Interviewer: The target is the cyclic-phosphate processing Receiver domain-containing protein from the Parcubacteria group.

Target sequence: MKIFLDDQAWGDVREARVPRGWRVAVNFAEFKALIEESYETGDKVEAISFDNDLGEGSGELIEGVEIMKWLSERYPEIFRPEVEITVHSENVEAKRNMLGKIKFWQERVDELIAAKDRPDPWNELKVK

Starting minibinder: MTEEEKEKLGDEAIDIMFENPELFPTLEDQIIGVLQFVNKMDMFDQYDKMKAKVIKRYKEKEAQ

Modelled complex:
């Protein structure tokens, strides 16, 4: 499974932007559904291309970097080196930030996987 | 947040970690705890520094 996260991948724009054989998610709900389908069917994620600027949901703005953070917490194994994770955002600062986080998570993927199976002790503590 | 503010918050987190050994019983739990903290707080630039401080403090405690 190859996933293209982009809120502007519609109609004619979709055919011009999205590589052949890639699945499209235009928001977090669709992205989450594709990830869950991958795990349910065994169609493993091979690549993800992120955009950051996904527009506004129903009263909330969610960015591609926030979806990445969700992915790092719930499905950290997707950050293994065999998975190609790229960013196609035209926002230079957002792209740089997202690439930096991808690198951080990829270098520490075994620790991220170990963390997933553990309680979050910081929720019981008042460090903030 | 400034670099100094991040470092202070990281140091406070390490103090709390060592004050609560039942939540962080091993060095592995402590290092995973650092990862969880920087991920939660968006403080990725502090990870290596915090990890080094935790390892140092762990070794000092073990030598006692």
């Amino acid at each position: 499974m190859k996933i293209f996260l982009d809120d502007q991948a519609w109609g004619d724009v979709r055919e011009a932007r999205v590589p052949r054989g890639w699945r499209v998610a235009v928001n977090f709900a669709e992205f989450k559904a594709l990830i869950e389908e991958s795990y349910e069917t065994g169609d493993k994620v091979e690549a993800i291309s992120f955009d950051n600027d996904l527009g506004e949901g129903s009263g909330e703005l969610i960015e591609g970097v926030e979806i990445m953070k969700w992915l790092s917490e719930r499905y950290p194994e997707i950050f293994r080196p065999e998975v190609e994770i790229t960013v196609h955002s035209e926002n230079v600062e957002a792209k740089r930030n997202m690439l930096g986080k991808i690198k951080f998570w990829q270098e520490r993927v075994d620790e991220l996987i170990a963390a997933k199976d553990r309680p979050d002790p910081w929720n019981e503590l008042k460090v903030k | 947040m400034t670099e100094e503010e991040k470092e202070k918050l990281g140091d406070e987190a390490i103090d709390i970690m060592f004050e609560n050994p039942e939540l962080f019983p091993t060095l592995e739990d402590q290092i995973i705890g650092v990862l969880q903290f920087v991920n939660k707080m968006d403080m990725f630039d502090q990870y290596d520094k915090m990890k080094a401080k935790v390892i140092k403090r762990y070794k000092e405690k073990e030598a006692q």

Designer: All structures and binding effects here, however plausible, are computed rather than measured.

Interviewer: Does the F37L/K40R/Y47N mutant lose or gain affinity relative to the starting binder?

Designer: Neither, by prediction. In helix 2, Leu37 keeps the target's Trp122 but loses Val127, while Arg40 preserves the salt bridge to the target's Asp120. In helix 3, Asn47 gives up packing on the target's Arg108. A new salt bridge from binder Lys51 to target Glu111 may compensate.

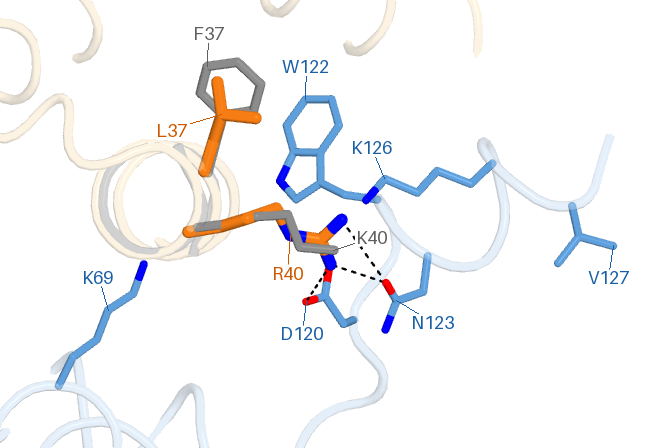
K40R and F37L near Asp120, Trp122 and Val127, with old side chains gray, new ones orange and target residues blue. The close-ups each come from a single predicted structure, whose polar contacts are dashed; some don't hold up in repeat predictions, and the text doesn't count them.

Interviewer: If you tried I32E/K40L, what outcome would you anticipate?

Designer: A large predicted decline, with no reliable docking arrangement. Binder Ile32 normally rests against the target's Ala115 and Arg118. Putting a charge there, while removing Lys40's partnership with target Asp120, probably mismatches both sites.

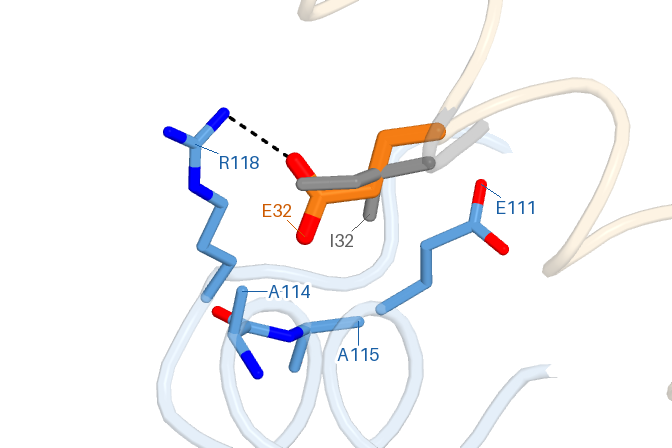
I32E beside the target's Ala115 and Arg118.

Interviewer: Say we engineered L23I/I32V into the binder. Gain, loss or no real change?

Designer: A predicted loss. Ile23, in the binder's loop, still meets the target's Pro121 and Leu125, and the smaller Val32 still meets Ala115 and Arg118. The contacts don't explain the drop.

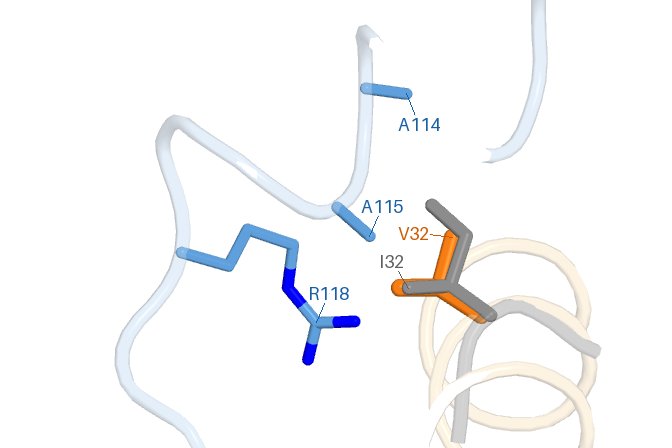
I32V with the target's Ala114, Ala115 and Arg118.

Interviewer: What's the binding outcome of I16L/G33A?

Designer: A predicted improvement, making this the best design so far. Leu16, in helix 1, only grazes the target's Leu125, where isoleucine packed against Leu125 and Val127. Ala33 keeps glycine's backbone hydrogen bond to the target's Trp122 and adds packing against it. Alanine also favors helices, though either mutation could be responsible.

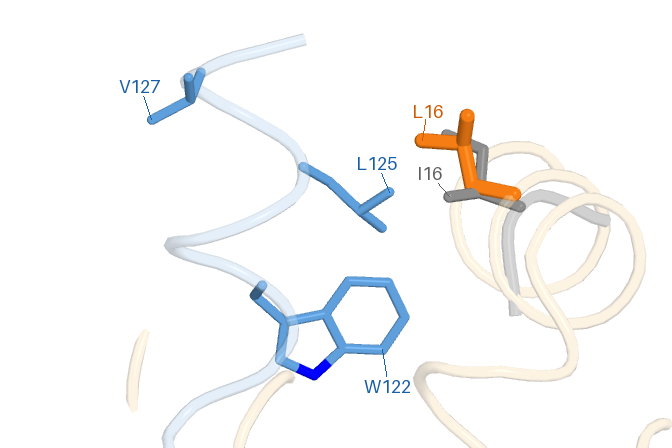
I16L near the target's Trp122, Leu125 and Val127.

Interviewer: Does L23F/F24R lose or gain affinity against that design?

Designer: It loses heavily in the prediction. Phe23 trades the target's Glu124 and Leu125 for Pro121. Arg24 abandons phenylalanine's packing on the target's Trp122 and Leu125 and brings positive charge near Arg118, so repulsion may compound the lost packing.

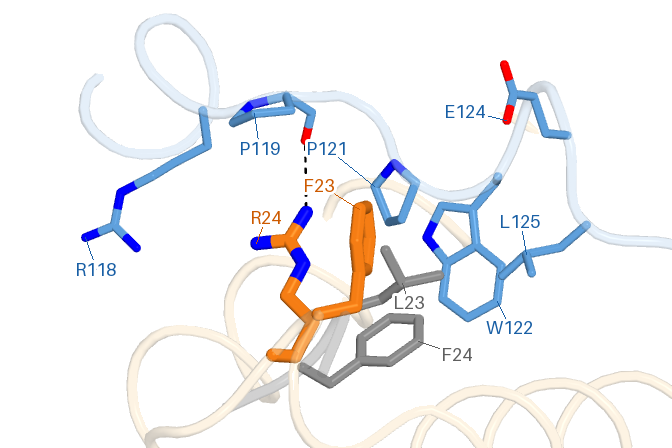
F24R and L23F around the target's Arg118, Pro121, Trp122 and Leu125.

Interviewer: What would you anticipate from N39L/F44E?

Designer: Essentially no predicted change. Leu39 exchanges a hydrogen bond to the target's Trp105 for packing on Phe104. Glu44, in helix 3, also leaves Trp105, but stays against Phe104 and forms a salt bridge with the target's Lys101. The effects may cancel.

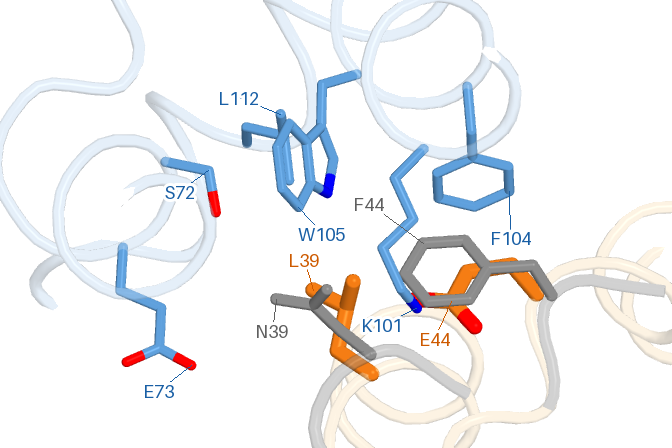
N39L and F44E near the target's Lys101, Phe104 and Trp105.

Interviewer: Say we engineered in Q36R/F44E. Gain, loss or no real change?

Designer: A predicted gain, and both mutations carry forward. In helix 2, Gln36 simply lay against the target's Ala115. Arg36 adds hydrogen bonds to the backbone of Ala115 and Arg118, plus a salt bridge to Asp120. That site, at the end of a target helix, plausibly suits a long, positive hydrogen-bond donor. Binder Glu44 again pairs with target Lys101 and may contribute.

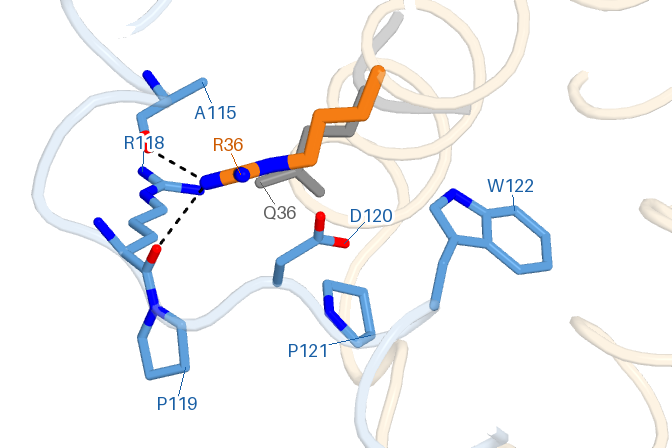
Q36R with the target's Ala115, Arg118 and Asp120.

Interviewer: What's the outcome of L16M/R36I?

Designer: No meaningful shift is predicted. Ile36 sheds arginine's polar bonds but nestles against the target's Ala115 and Trp122, while Met16 reaches Leu125 as well as Val127. Nonpolar contact apparently can compensate.

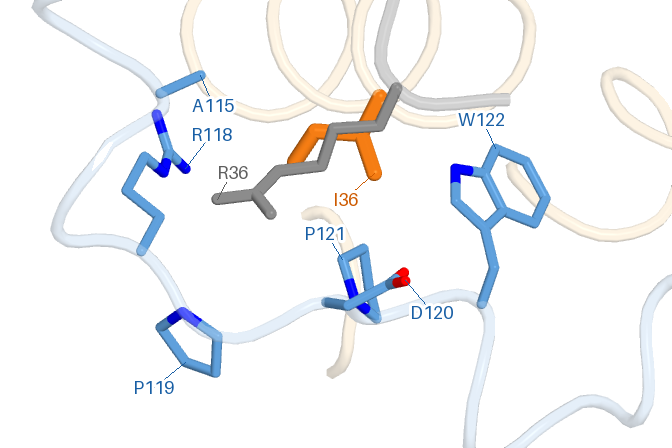
R36I near the target's Ala115, Asp120 and Trp122.

Interviewer: Does L16N/D29H lose or gain affinity relative to the best design so far?

Designer: Neither, as modelled. Asn16 loses the target's Val127, and His29, early in helix 2, gives up aspartate's salt bridge to the target's Arg118. Neither contact seems essential, perhaps because binder Glu28 still pairs with Arg118.

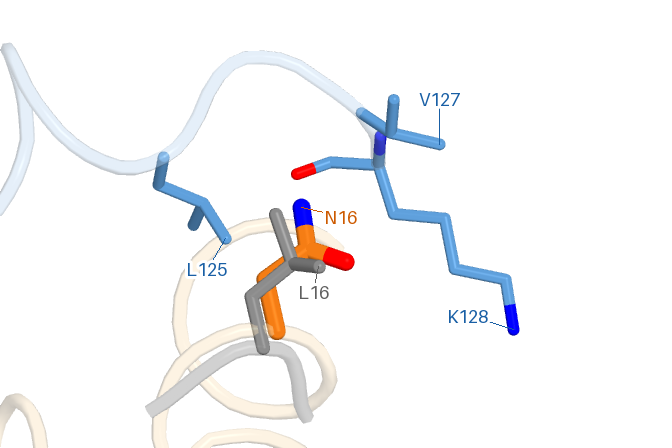
L16N beside the target's Leu125 and Val127.

Interviewer: If you tried V38A/N39G, what would you expect?

Designer: A predicted decline. Ala38 scarcely reaches the target's Phe104, which valine packed against. Gly39 forfeits asparagine's hydrogen bonds to the target's Ser72, Trp105 and Lys69. Unlike leucine, it offers no replacement packing, and it may loosen helix 2.

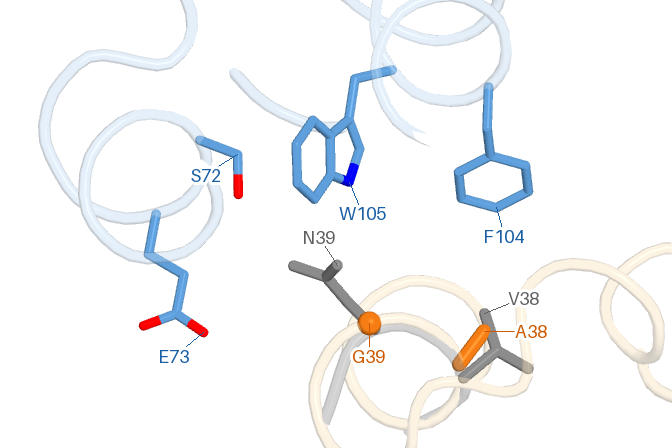
N39G and V38A near the target's Ser72, Phe104 and Trp105.

Interviewer: Say we introduced R36H/N39L. Gain, loss or no real change?

Designer: A large predicted loss. His36 touches the target's Asp120 but lacks arginine's salt bridge, backbone hydrogen bonds and Ala115 packing. Leu39 gives up hydrogen bonds to the target's Ser72 and Trp105. Weakening both sites together may be too much.

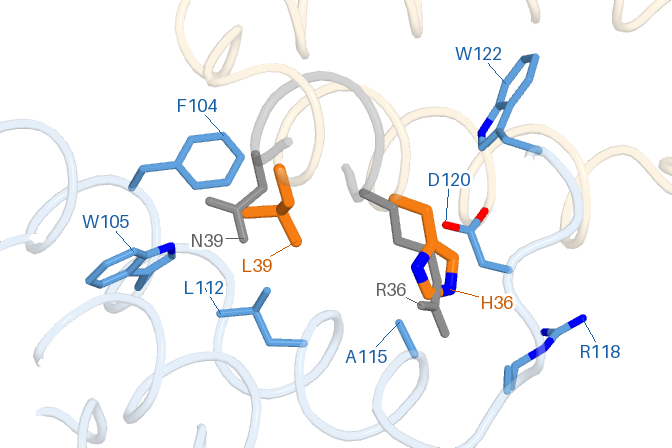
R36H and N39L with the target's Phe104, Trp105, Ala115 and Asp120.

Interviewer: What's the outcome of N39L/K40E?

Designer: A predicted reduction. Leu39 again swaps hydrogen bonds for the target's Phe104. Glu40 loses lysine's contacts with the target's Asp120, Trp122 and Asn123, as one might expect when an acid replaces an aspartate's positive partner.

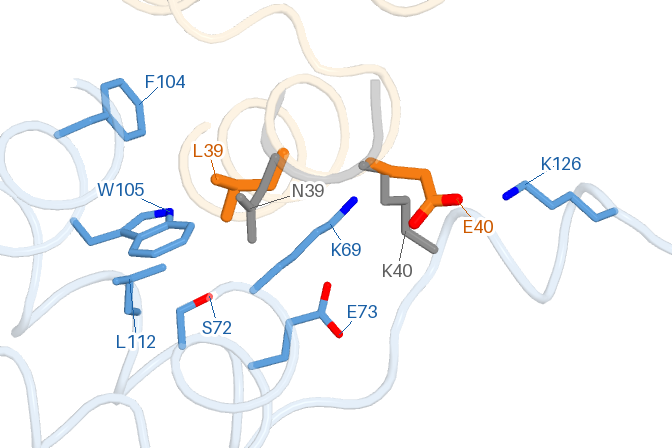
N39L and K40E near the target's Lys69, Phe104 and Trp105.

Interviewer: Does E28D/L35K/K40R lose or gain affinity?

Designer: It is predicted to lose a great deal. The shorter Asp28 no longer bridges to the target's Arg118. Lys35 pairs with the target's Glu111, but puts charge where leucine packed against Phe104 and Leu112, which may be costly. Arg40 retains the bridge to target Asp120 and was tolerated earlier, making it less suspect.

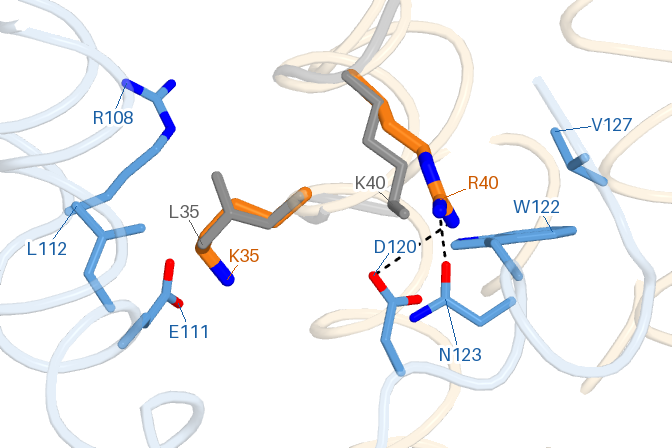
K40R and L35K with the target's Glu111, Leu112 and Asp120.

Interviewer: What would you anticipate from D29R/Y47R?

Designer: Essentially no predicted change. Arg29 replaces a salt bridge with like charge near the target's Arg118. Arg47 keeps tyrosine's packing on the target's Phe104 and Arg108, and its new salt bridge to Glu111 may offset repulsion from Arg108.

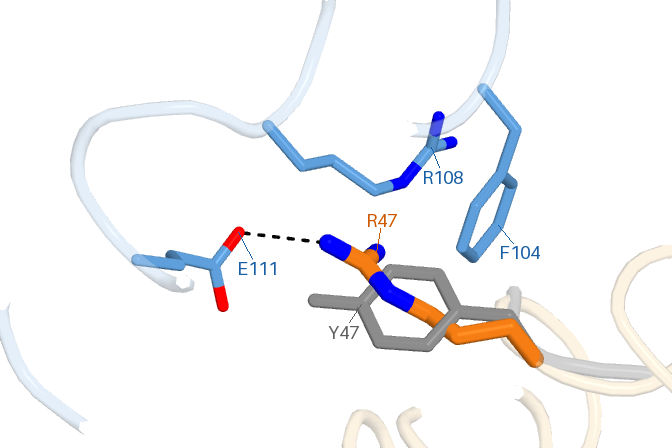
Y47R among the target's Phe104, Arg108 and Glu111.

Interviewer: Say we engineered in A13V/R36Y. Gain, loss or no real change?

Designer: A large predicted loss. Val13, in helix 1, contacts the target's Trp122 as alanine did. Tyr36 keeps the backbone hydrogen bonds but loses the target's Asp120 as a charge partner and, like histidine, stops packing on Ala115. Rings may fit poorly here, though valine's bulk could also matter.

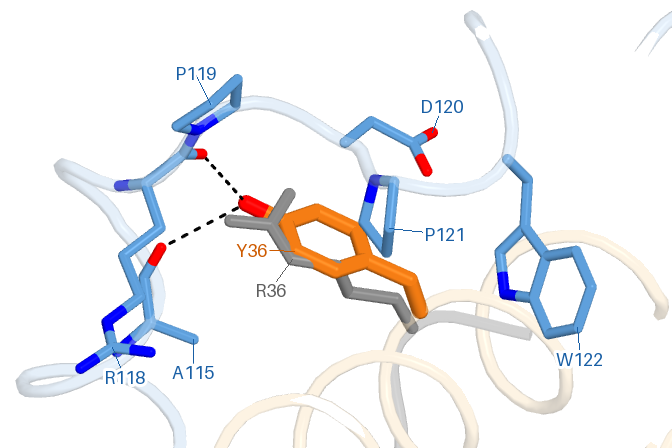
R36Y near the target's Ala115, Arg118, Asp120 and Pro121.

Interviewer: What's the outcome of E3K/F24Q/R36K?

Designer: A predicted improvement, so this becomes the best design so far. Binder residue 3 has no lasting target contact either way, and Gln24 largely relinquishes phenylalanine's packing. Lys36 loses the salt bridge to the target's Asp120, but keeps the backbone hydrogen bonds and lies along Ala115, Arg118 and Asp120. Binder Leu9 and Phe37 gain contact with target Val127. No single mutation can take the credit.

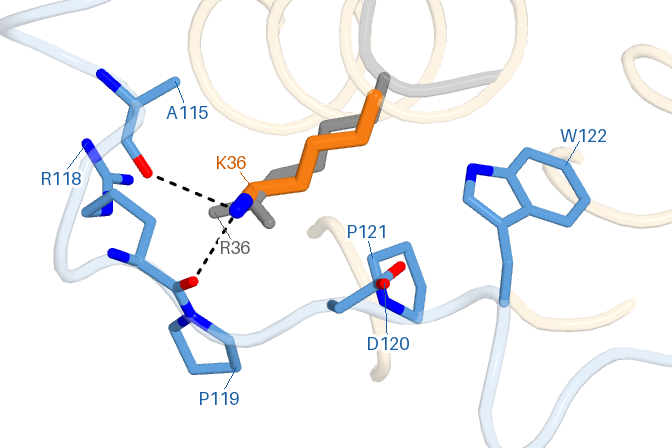
R36K with the target's Ala115, Arg118 and Asp120.

Interviewer: Does F37W/Y47Q lose or gain affinity against that design?

Designer: It loses sharply in the prediction. Trp37 keeps the target's Trp122, but Val127 slips away from it and from binder Leu9 and Leu16. Gln47 loses tyrosine's hydrogen bond to the target's Glu111. Since leucine at 37 and asparagine at 47 were tolerated earlier, tryptophan's bulk is a plausible cause.

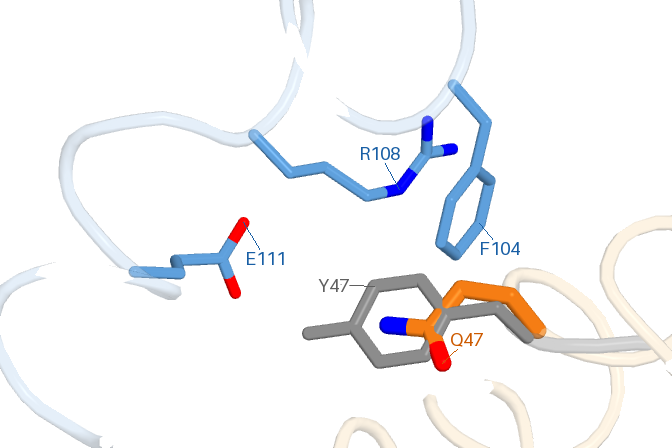
Y47Q beside the target's Phe104, Arg108 and Glu111.

Interviewer: If you tried L35P/K40G, what would you anticipate?

Designer: A predicted decline, with the binder shifting position. Pro35 loses the target's Leu112, and Gly40 loses Asp120 and Trp122. Proline and glycine also tend to destabilize helices, so helix 2 itself may suffer.

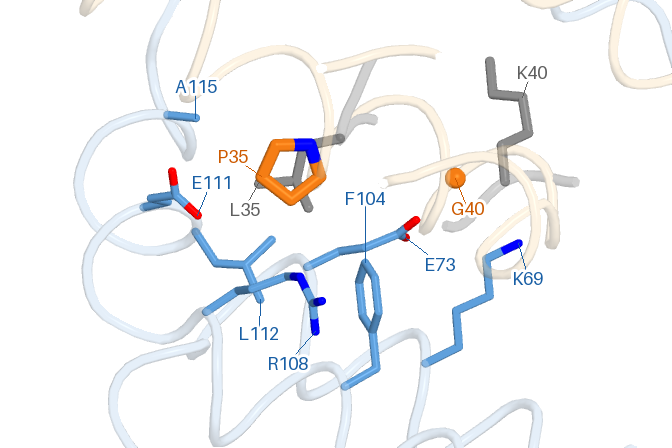
L35P and K40G near the target's Lys69, Phe104, Glu111 and Leu112.

Interviewer: Which design is best overall?

Designer: The one carrying E3K/I16L/F24Q/G33A/Q36K/F44E, predicted to bind far better than the start, with a confidently modelled interface.

Its sequence: MTKEEKEKLGDEAIDLMFENPELQPTLEDQIIAVLKFVNKMDMEDQYDKMKAKVIKRYKEKEAQ

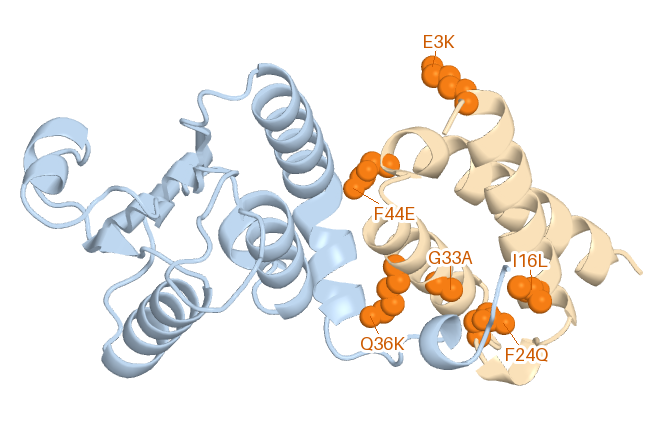
The final complex, with the target pale blue, the binder pale orange and side chains that differ from the start as orange spheres.

Interviewer: What does this target want from a binder?

Designer: The predictions favor an interface built on binder helix 2, though mutations always came in groups, so individual preferences are inferences. Nonpolar Ile32 and Leu35 cover the target's Ala115, Phe104 and Leu112, while small Ala33 and aromatic Phe37 sit by Trp122. Position 36 favors lysine or arginine reaching the target's backbone at Ala115 and Arg118, with isoleucine tolerated. Position 39 suits asparagine, bonding to the target's Ser72 and Trp105, and position 40 a positive partner for Asp120. Around these, binder Glu28 and Glu44 complement target Arg118 and Lys101, while positions 16 and 29 look forgiving.

The predictions argue against charge at binder positions 32 and 35, rings at 36, tryptophan at 37, arginine at 24, losing the positive charge at 40, and new prolines or glycines in helix 2.